Engineer: The surface this antibody Fv covers is mostly helical, with a hydrophobic patch among several glutamates. It belongs to a nucleotidyltransferase domain-containing protein from Actinomycetota.

The target is: MTLLAEYRGARRDEDVARVRRAIALRAMVAEGLSQREIAELLGVSQPAVSQQLKFAPDIDGAHPELLLEAAGPVLKALAGEHGYQRLAVFGSAARHQARPESDIDLLVEAPAGTSSFEFIRFKQLIEQVLGRGVDLVDYGGLKPKLDDEIRREAVLL

The starting Fv is: VH: QVQLQESGPGLVKPSETLSLTCTVSGFSVSDYSLSWIRQPPGKGLEWIGYINPNGNTEFHSPLKSRVTISVDTSKNQFSLKLSSVTAADTAVYYCAKMLPGILLFLNVDKIKEYWGQGTLVTVSS VL: DIQMTQSPSSLSASVGDRVTITCRASENINDYLAWYQQKQGKAPKLLLYAASNLADGVPSRFSGSGSGTDYTLTISSLQPEDFATYFCQHLRNKQWTFGQGTKLEIK

In silico complex, binder last:
Amino acid sequence: MTLLAEYRGARRDEDVARVRRAIALRAMVAEGLSQREIAELLGVSQPAVSQQLKFAPDIDGAHPELLLEAAGPVLKALAGEHGYQRLAVFGSAARHQARPESDIDLLVEAPAGTSSFEFIRFKQLIEQVLGRGVDLVDYGGLKPKLDDEIRREAVLL
Amino acid sequence: QVQLQESGPGLVKPSETLSLTCTVSGFSVSDYSLSWIRQPPGKGLEWIGYINPNGNTEFHSPLKSRVTISVDTSKNQFSLKLSSVTAADTAVYYCAKMLPGILLFLNVDKIKEYWGQGTLVTVSS
Amino acid sequence: DIQMTQSPSSLSASVGDRVTITCRASENINDYLAWYQQKQGKAPKLLLYAASNLADGVPSRFSGSGSGTDYTLTISSLQPEDFATYFCQHLRNKQWTFGQGTKLEIK
């Protein structure tokens, strides 16, 4: 590979890492931790935590496919904490055809007995963490034949 | 330097409300997630619930309808109320500064919990 | 609703022995598991979190392993201060459940 390819790859890795850190911080806030508690756990100052949260522009401008790559581990952790399984992406991001303004389409298996209110709250939690709207679909809500394309294209995170 | 101490009545009559207070020194009750846990004599541990700095609560599902957890920042205390008690609620009650669940997955270094000594509450006529 | 089953329920061992305690969940808990030590008349003490990470101040003779539904606590060389009751705890669904405990006694 060329030296330009190495430079571009390194630049992308930096972008992913910055977004991943921002996502982790947003997840801690969404779970109810104070900035002081976050600072203590990370061994940094509270102003440093506040400053890192203000770098939300790194998330707001991130391409949906880069955002999903960076957020994958945190989203799996949140899903597991709330009892959700088989978290996957579908739609344009799953096909690697997302535009910068594309919505994020996610598929998940909700715990047995999950109410619609609980499902919407989980969707809102994901949206708070990602900083943008998502389309969250339950596997149990997919219709035979009509939604076969969703089942075929889904990619586990 | 960090200390949590439970206080409250050691004897509660059936159908009444069990009420305990945890007095904290070494940190502010408004800055951390705080929990109540109980242990019936000779038995295992049962988590009761927690309250987060943003005021959000989570409770053990079987107890949820009977449990209230609240914070008094002026006294640096947090409290447990458990209504409609029966003999099954006889236990040692602990207050604690415990880890939030998400942090256990994020693999954060140098984690330490702080627990009170526990106080026995007996539910009896 | 996730059940946690510890085994054995009790165990006798000598100082210097290698000891293992297992914890089985009725469903996958994705490493959302902690281990606690409780000495007679004392509050529990966190030993391990996220299945394998040592809490602050815990000796390196304690280790954790496992994944999915099956997890193990190991004490590599038992010390006199290690005789206690041990609990596992899952943290899934924001419903925190302890195992029933394993009592470790002097042989």

Analyst: The structures and binding effects here are all model predictions, so experiments might show something different. HC and LC mark the binder's heavy and light chains, numbered sequentially along each rather than by an antibody scheme. Each trial starts from the best design so far, the parent.

Engineer: What comes of combining HC Asp31→Thr, HC Ile102→Val, HC Lys110→Asn and LC Lys94→Arg?

Analyst: The set is predicted to boost binding, and all four carry forward. In CDR-H1, Thr31 keeps a backbone hydrogen bond to target Ser34 but gives up the salt bridge to target Arg36. In CDR-H3, the smaller Val102 stays against target Glu31 and leaves Ala77 and Leu78, while position 110 has no lasting contact either way. In CDR-L3, Arg94 keeps the salt bridge to target Glu31 and the packing against His82, but loses Glu81. These contacts mostly shrink, so they don't explain the gain, and no single substitution can take credit.

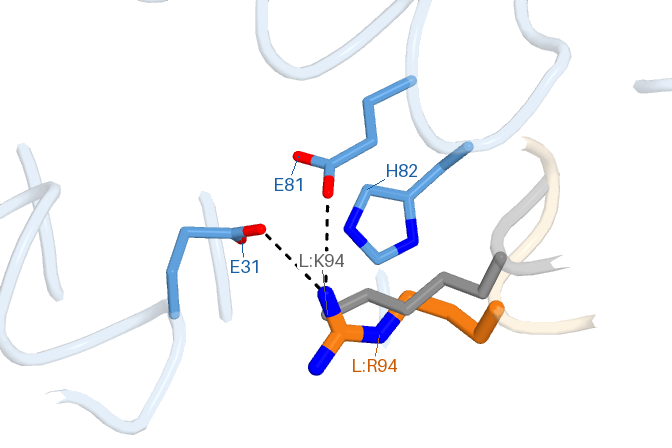
LC Lys94→Arg beside target Glu31, Glu81 and His82, with the old side chain gray, the new one orange and target residues blue. The close-ups each come from a single predicted structure, whose polar contacts are dashed; the text counts only contacts that most of the models share.

Engineer: And HC Ser33→Asn, HC Val102→Leu and HC Phe105→Leu, with LC Arg94→Phe?

Analyst: Predicted binding diminishes sharply. In the parent, HC Ser33 has no stable partner, HC Val102 and Phe105 touch target Glu31 and Ala77 respectively, and LC Arg94 supplies a salt bridge that phenylalanine cannot. The variant has no reliable placement on the target, so the cause stays open.

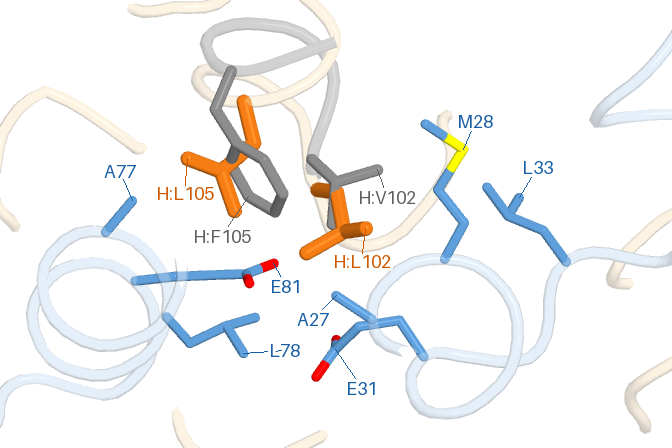
HC Val102→Leu and Phe105→Leu near target Met28, Glu31, Leu33, Ala77 and Leu78.

Engineer: What does HC Val102→Tyr do alone?

Analyst: It is predicted to diminish binding. Tyrosine keeps the contact with target Glu31, reaches Leu33 and adds a backbone hydrogen bond to Glu81. The extra contacts don't account for the loss, though the large ring may be costly to accommodate.

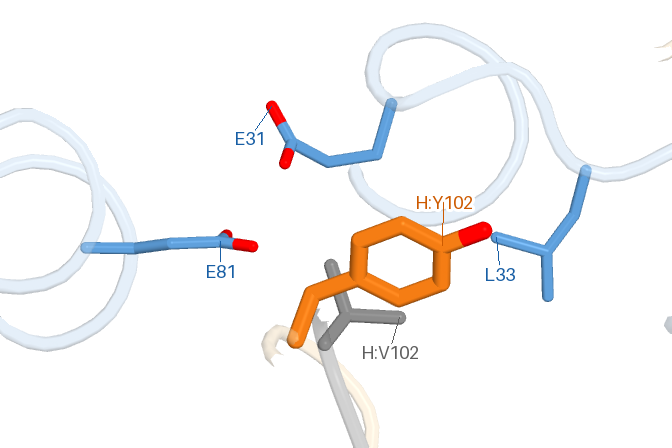
HC Val102→Tyr with target Glu31, Leu33 and Glu81.

Engineer: How about LC Arg94→Gly?

Analyst: That greatly diminishes modelled binding, and leaves the bound arrangement uncertain. Glycine has no side chain to pair with target Glu31 or rest against His82. It may also loosen CDR-L3, so both lost contacts and added flexibility are plausible causes.

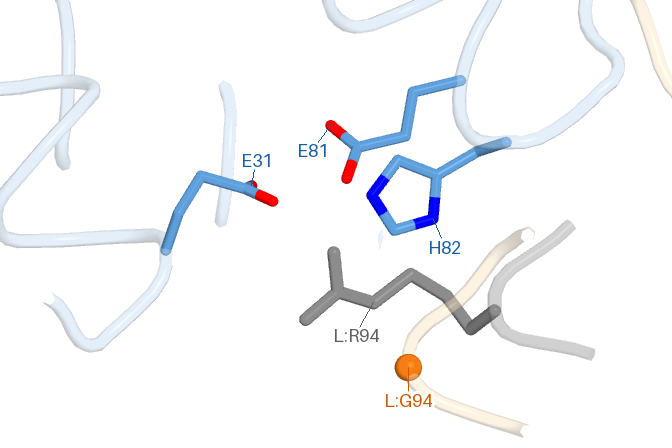
LC Arg94→Gly with target Glu31, Glu81 and His82.

Engineer: Suppose HC Gly101→Val and HC Phe105→Tyr come with LC Asn30→Gly and LC Arg94→Ile.

Analyst: Binding is predicted to diminish steeply, with no dependable structure to inspect. In the parent, HC Gly101 only grazes target Glu81, and LC Asn30, in CDR-L1, grazes target Gly80. Isoleucine cannot replace arginine's charge beside target Glu31, which may contribute, but the other substitutions could matter too.

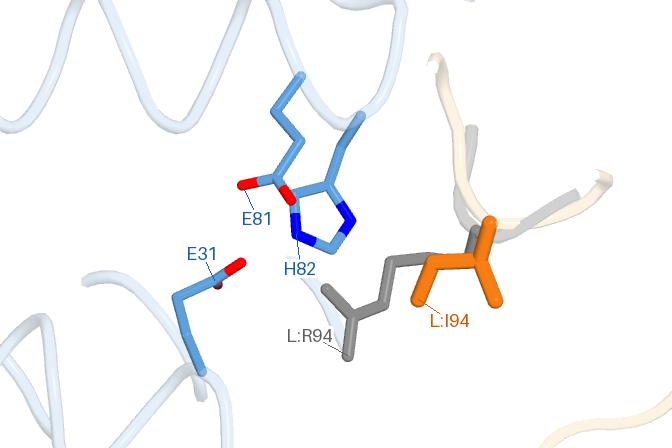
LC Arg94→Ile laid onto the parent's pose, near target Glu31, Glu81 and His82.

Engineer: What about HC Glu58→Phe, HC Val102→Leu, HC Lys112→Glu and LC Arg94→Phe?

Analyst: Together they are expected to diminish binding greatly. Two of the parent's salt bridges become impossible, HC Glu58 with target Arg121 and LC Arg94 with target Glu31. HC Lys112 has no regular contact, though reversing its charge may be unfavorable near an acidic surface. Without a trustworthy pose, those are only possible reasons.

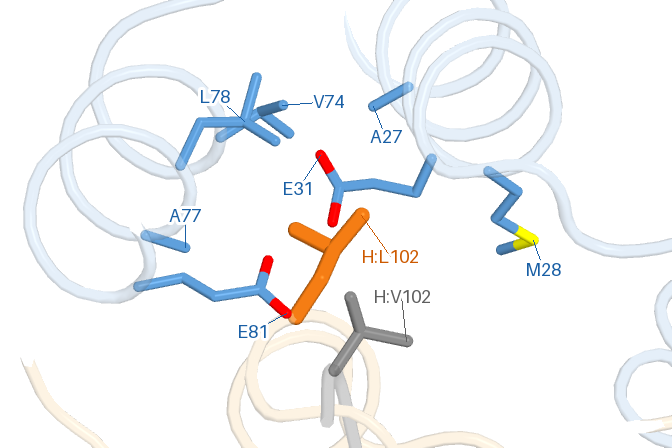
HC Val102→Leu among target Met28, Glu31, Val74, Ala77 and Leu78.

Engineer: Over in CDR-H1, how does HC Tyr32→Arg fare?

Analyst: Computed binding is much diminished, and no clear pose emerges. The tyrosine lies against target Glu37 and hydrogen-bonds to Glu40. Arginine might seem a natural partner for two glutamates, but the result suggests that opposite charge cannot replace the ring's shape and placement.

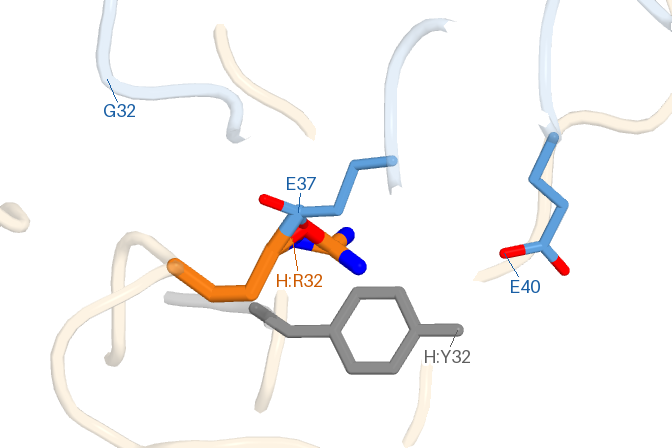
HC Tyr32→Arg with target Gly32, Glu37 and Glu40.

Engineer: And HC Val108→Tyr, in CDR-H3?

Analyst: This substitution is predicted to diminish binding. Both side chains rest on target Leu41, and LC Tyr32 even regains a hydrogen bond to the backbone of target Ala77. The contacts leave the loss unexplained; perhaps compact valine fits against the leucine more easily.

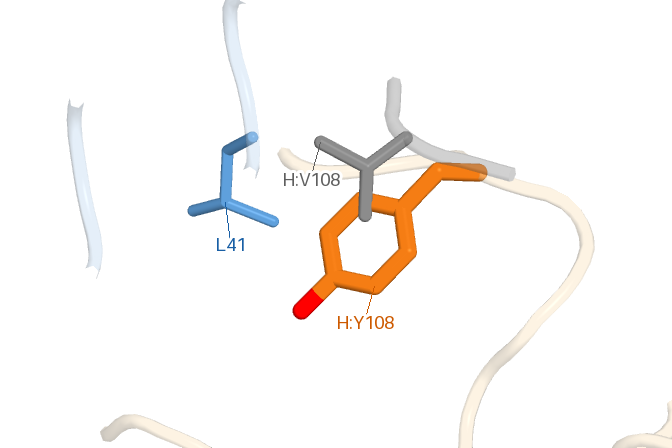
HC Val108→Tyr beside target Leu41.

Engineer: What happens with LC Arg92→Leu, in CDR-L3?

Analyst: Predicted binding is about the same, so the parent stays. Arginine's hydrogen bond to the backbone of target Gly80 gives way to leucine packing against target Glu81. Either the exchange is even or neither contact contributes much.

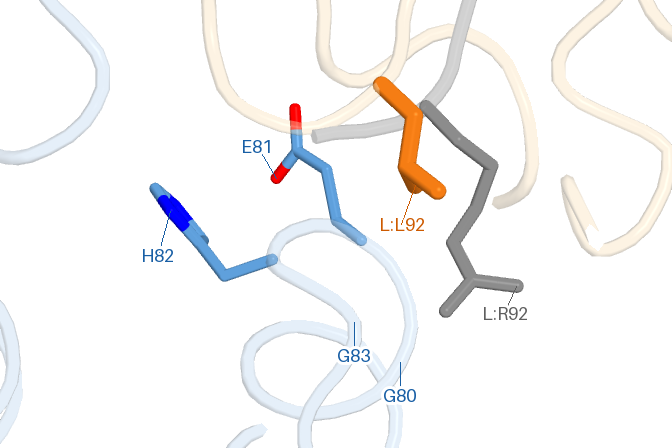
LC Arg92→Leu with target Gly80, Glu81, His82 and Gly83.

Engineer: What is the effect of HC Val102→Lys?

Analyst: It diminishes binding in the model. Lysine loses valine's packing against target Glu31 and only brushes Glu81, forming a salt bridge with neither. HC Phe105 picks up target Leu33 and Leu41, while HC Val108 loses Leu41, suggesting that the loop repacks less favorably.

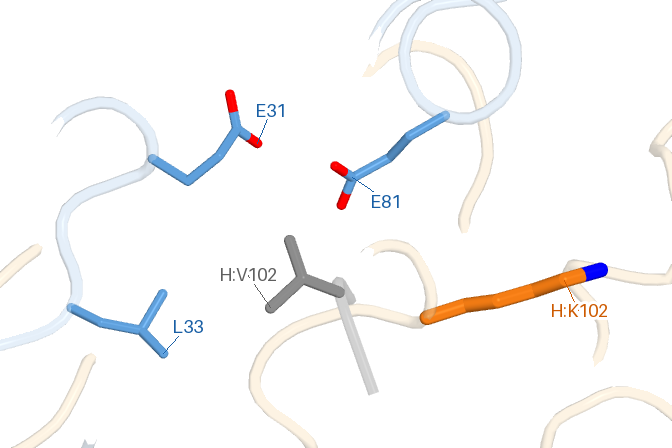
HC Val102→Lys with target Glu31, Leu33 and Glu81.

Engineer: And LC Arg94→Phe by itself?

Analyst: Binding is predicted to diminish. The pose shifts, and phenylalanine lies against target Glu81 and His82, with a backbone hydrogen bond to Glu81. The HC gains contacts too, but apparently these don't make up for the missing salt bridge to target Glu31. The loss is milder than in either combination containing this substitution, so its companions probably add harm there.

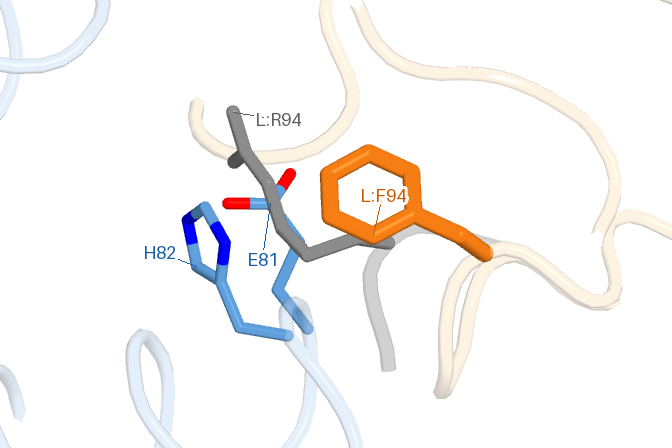
LC Arg94→Phe near target Glu81 and His82, with the parent laid onto the new pose.

Engineer: Where does LC Arg92→Gln come out?

Analyst: Roughly level with the parent in predicted binding, and it is not kept. The hydrogen bond to target Gly80 disappears with nothing stable in its place. Taken with the leucine result, that suggests the bond is dispensable.

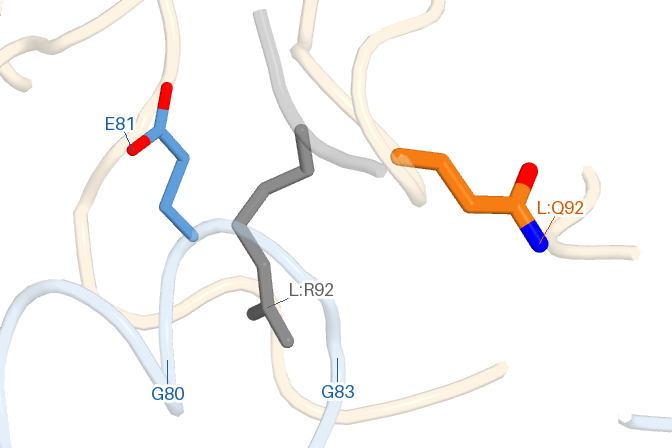
LC Arg92→Gln with target Gly80, Glu81 and Gly83.

Engineer: How about HC Glu58→Tyr, in CDR-H2?

Analyst: Modelled binding hardly changes, and the parent stands. The salt bridge to target Arg121 is reduced to a glancing contact. A charge pair can be worth little when water solvates its partners about as well, which may be the case here.

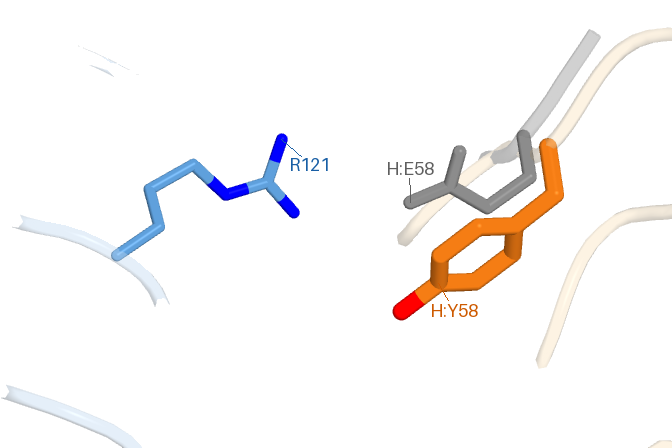
HC Glu58→Tyr beside target Arg121.

Engineer: What does HC Pro100→Ser do in CDR-H3?

Analyst: It is predicted to boost binding greatly, and joins the parent. Neither proline nor serine holds a lasting contact here, but the neighbors change. HC Val102 and Leu106 now reach target Leu33, and HC Phe105 reaches target Glu81, while LC Asn93 loses its backbone hydrogen bond to that glutamate. Proline restricts the backbone, so removing it plausibly lets the loop settle its hydrophobic side chains onto the target.

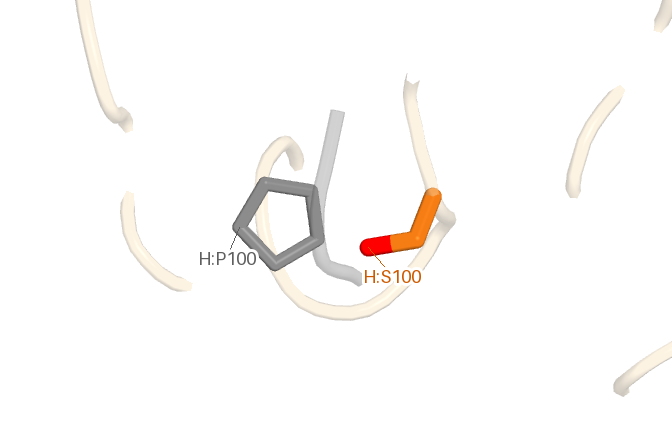
HC Pro100→Ser, with no target residue close enough to be drawn.

Engineer: From that parent, what follows from HC Tyr32→Gly, HC Phe105→His, HC Leu106→Asp and LC Tyr32→Lys?

Analyst: They strongly diminish predicted binding, and the variant cannot be placed with confidence. In the parent, HC Phe105 covers target Ala77, Leu78 and Glu81, and HC Leu106 covers target Met28 and Leu33. More polar replacements, especially charged aspartate, probably suit that largely oily patch poorly. The tyrosines' contacts with target Glu37, Glu40 and Glu81 are also at stake, so blame cannot be assigned.

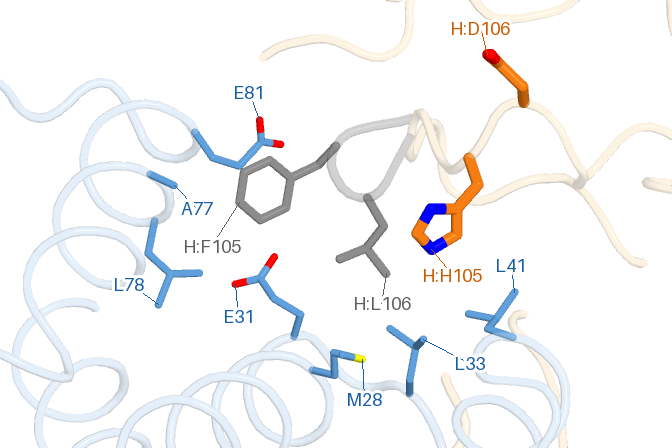
HC Phe105→His and Leu106→Asp laid onto the parent's pose, near target Met28, Leu33, Ala77, Leu78 and Glu81.

Engineer: And HC Val102→Pro?

Analyst: The prediction is diminished binding. Proline still touches target Glu31, as HC Phe105 now does, but lacks valine's contact with target Leu33. That lost packing, or a stiffer backbone, may be responsible.

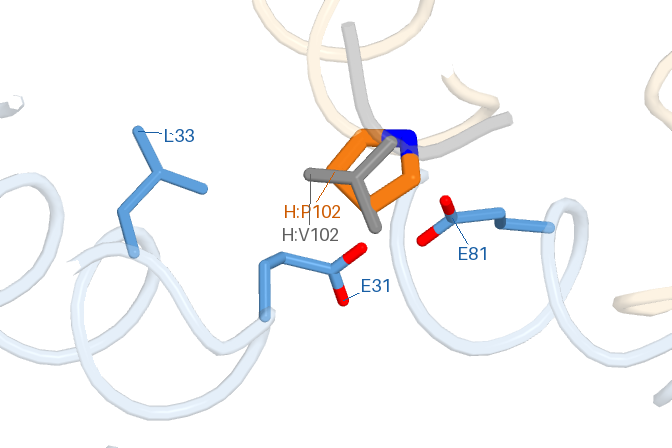
HC Val102→Pro with target Glu31, Leu33 and Glu81.

Engineer: What about Thr31→Ala, Tyr32→Phe, Asn56→Arg and Phe105→Pro, all on the HC?

Analyst: This set is predicted to diminish binding severely, with no convincing pose. Phenylalanine lacks the hydroxyl for bonding to target Glu40, alanine offers target Arg36 less surface, and proline removes the aromatic ring from target Ala77 and Leu78. HC Asn56 has no consistent contact to lose. Any of the four could contribute.

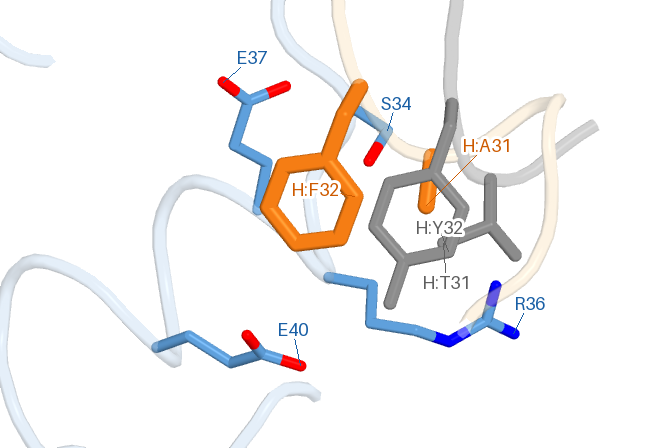
HC Thr31→Ala and Tyr32→Phe with target Ser34, Arg36, Glu37 and Glu40.

Engineer: Which design comes out best overall?

Analyst: The one carrying HC Asp31→Thr, Pro100→Ser, Ile102→Val and Lys110→Asn, plus LC Lys94→Arg. Together they are predicted to boost binding greatly over the start, with moderate confidence in the modelled interface.

Its sequence is: VH: QVQLQESGPGLVKPSETLSLTCTVSGFSVSTYSLSWIRQPPGKGLEWIGYINPNGNTEFHSPLKSRVTISVDTSKNQFSLKLSSVTAADTAVYYCAKMLSGVLLFLNVDNIKEYWGQGTLVTVSS VL: DIQMTQSPSSLSASVGDRVTITCRASENINDYLAWYQQKQGKAPKLLLYAASNLADGVPSRFSGSGSGTDYTLTISSLQPEDFATYFCQHLRNRQWTFGQGTKLEIK

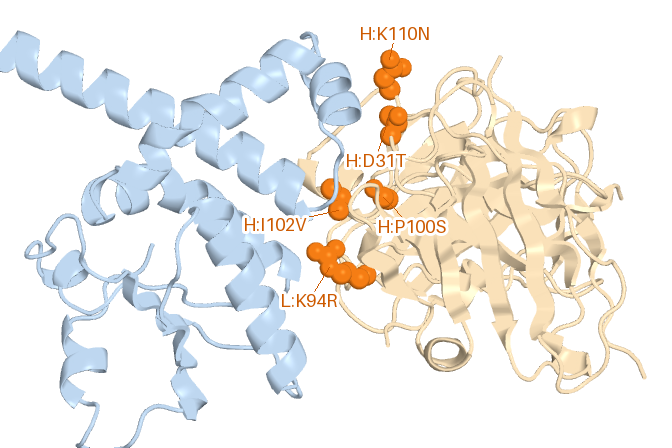
The whole final complex, with the target pale blue, the binder pale orange and side chains that differ from the start as orange spheres.

Engineer: So what does this target want from a binder?

Analyst: The predictions favor a hydrophobic CDR-H3 face, with HC Val102, Phe105, Leu106 and Val108 over target Met28, Leu33, Leu41, Ala77 and Leu78. They prefer serine to proline at HC 100, apparently for the loop's shape. Around that patch, they favor LC Arg94 pairing with target Glu31, and HC Tyr32 meeting target Glu37 and Glu40. LC 92 and HC 58 tolerate the single substitutions tried.

They argue against tyrosine, lysine or proline at HC 102, tyrosine at HC 108, arginine at HC 32, and glycine or phenylalanine at LC 94. The case for keeping HC Phe105 and Leu106 is less direct, since they change only in combinations. On this surface, neither extra contacts nor extra positive charge is enough to boost predicted binding.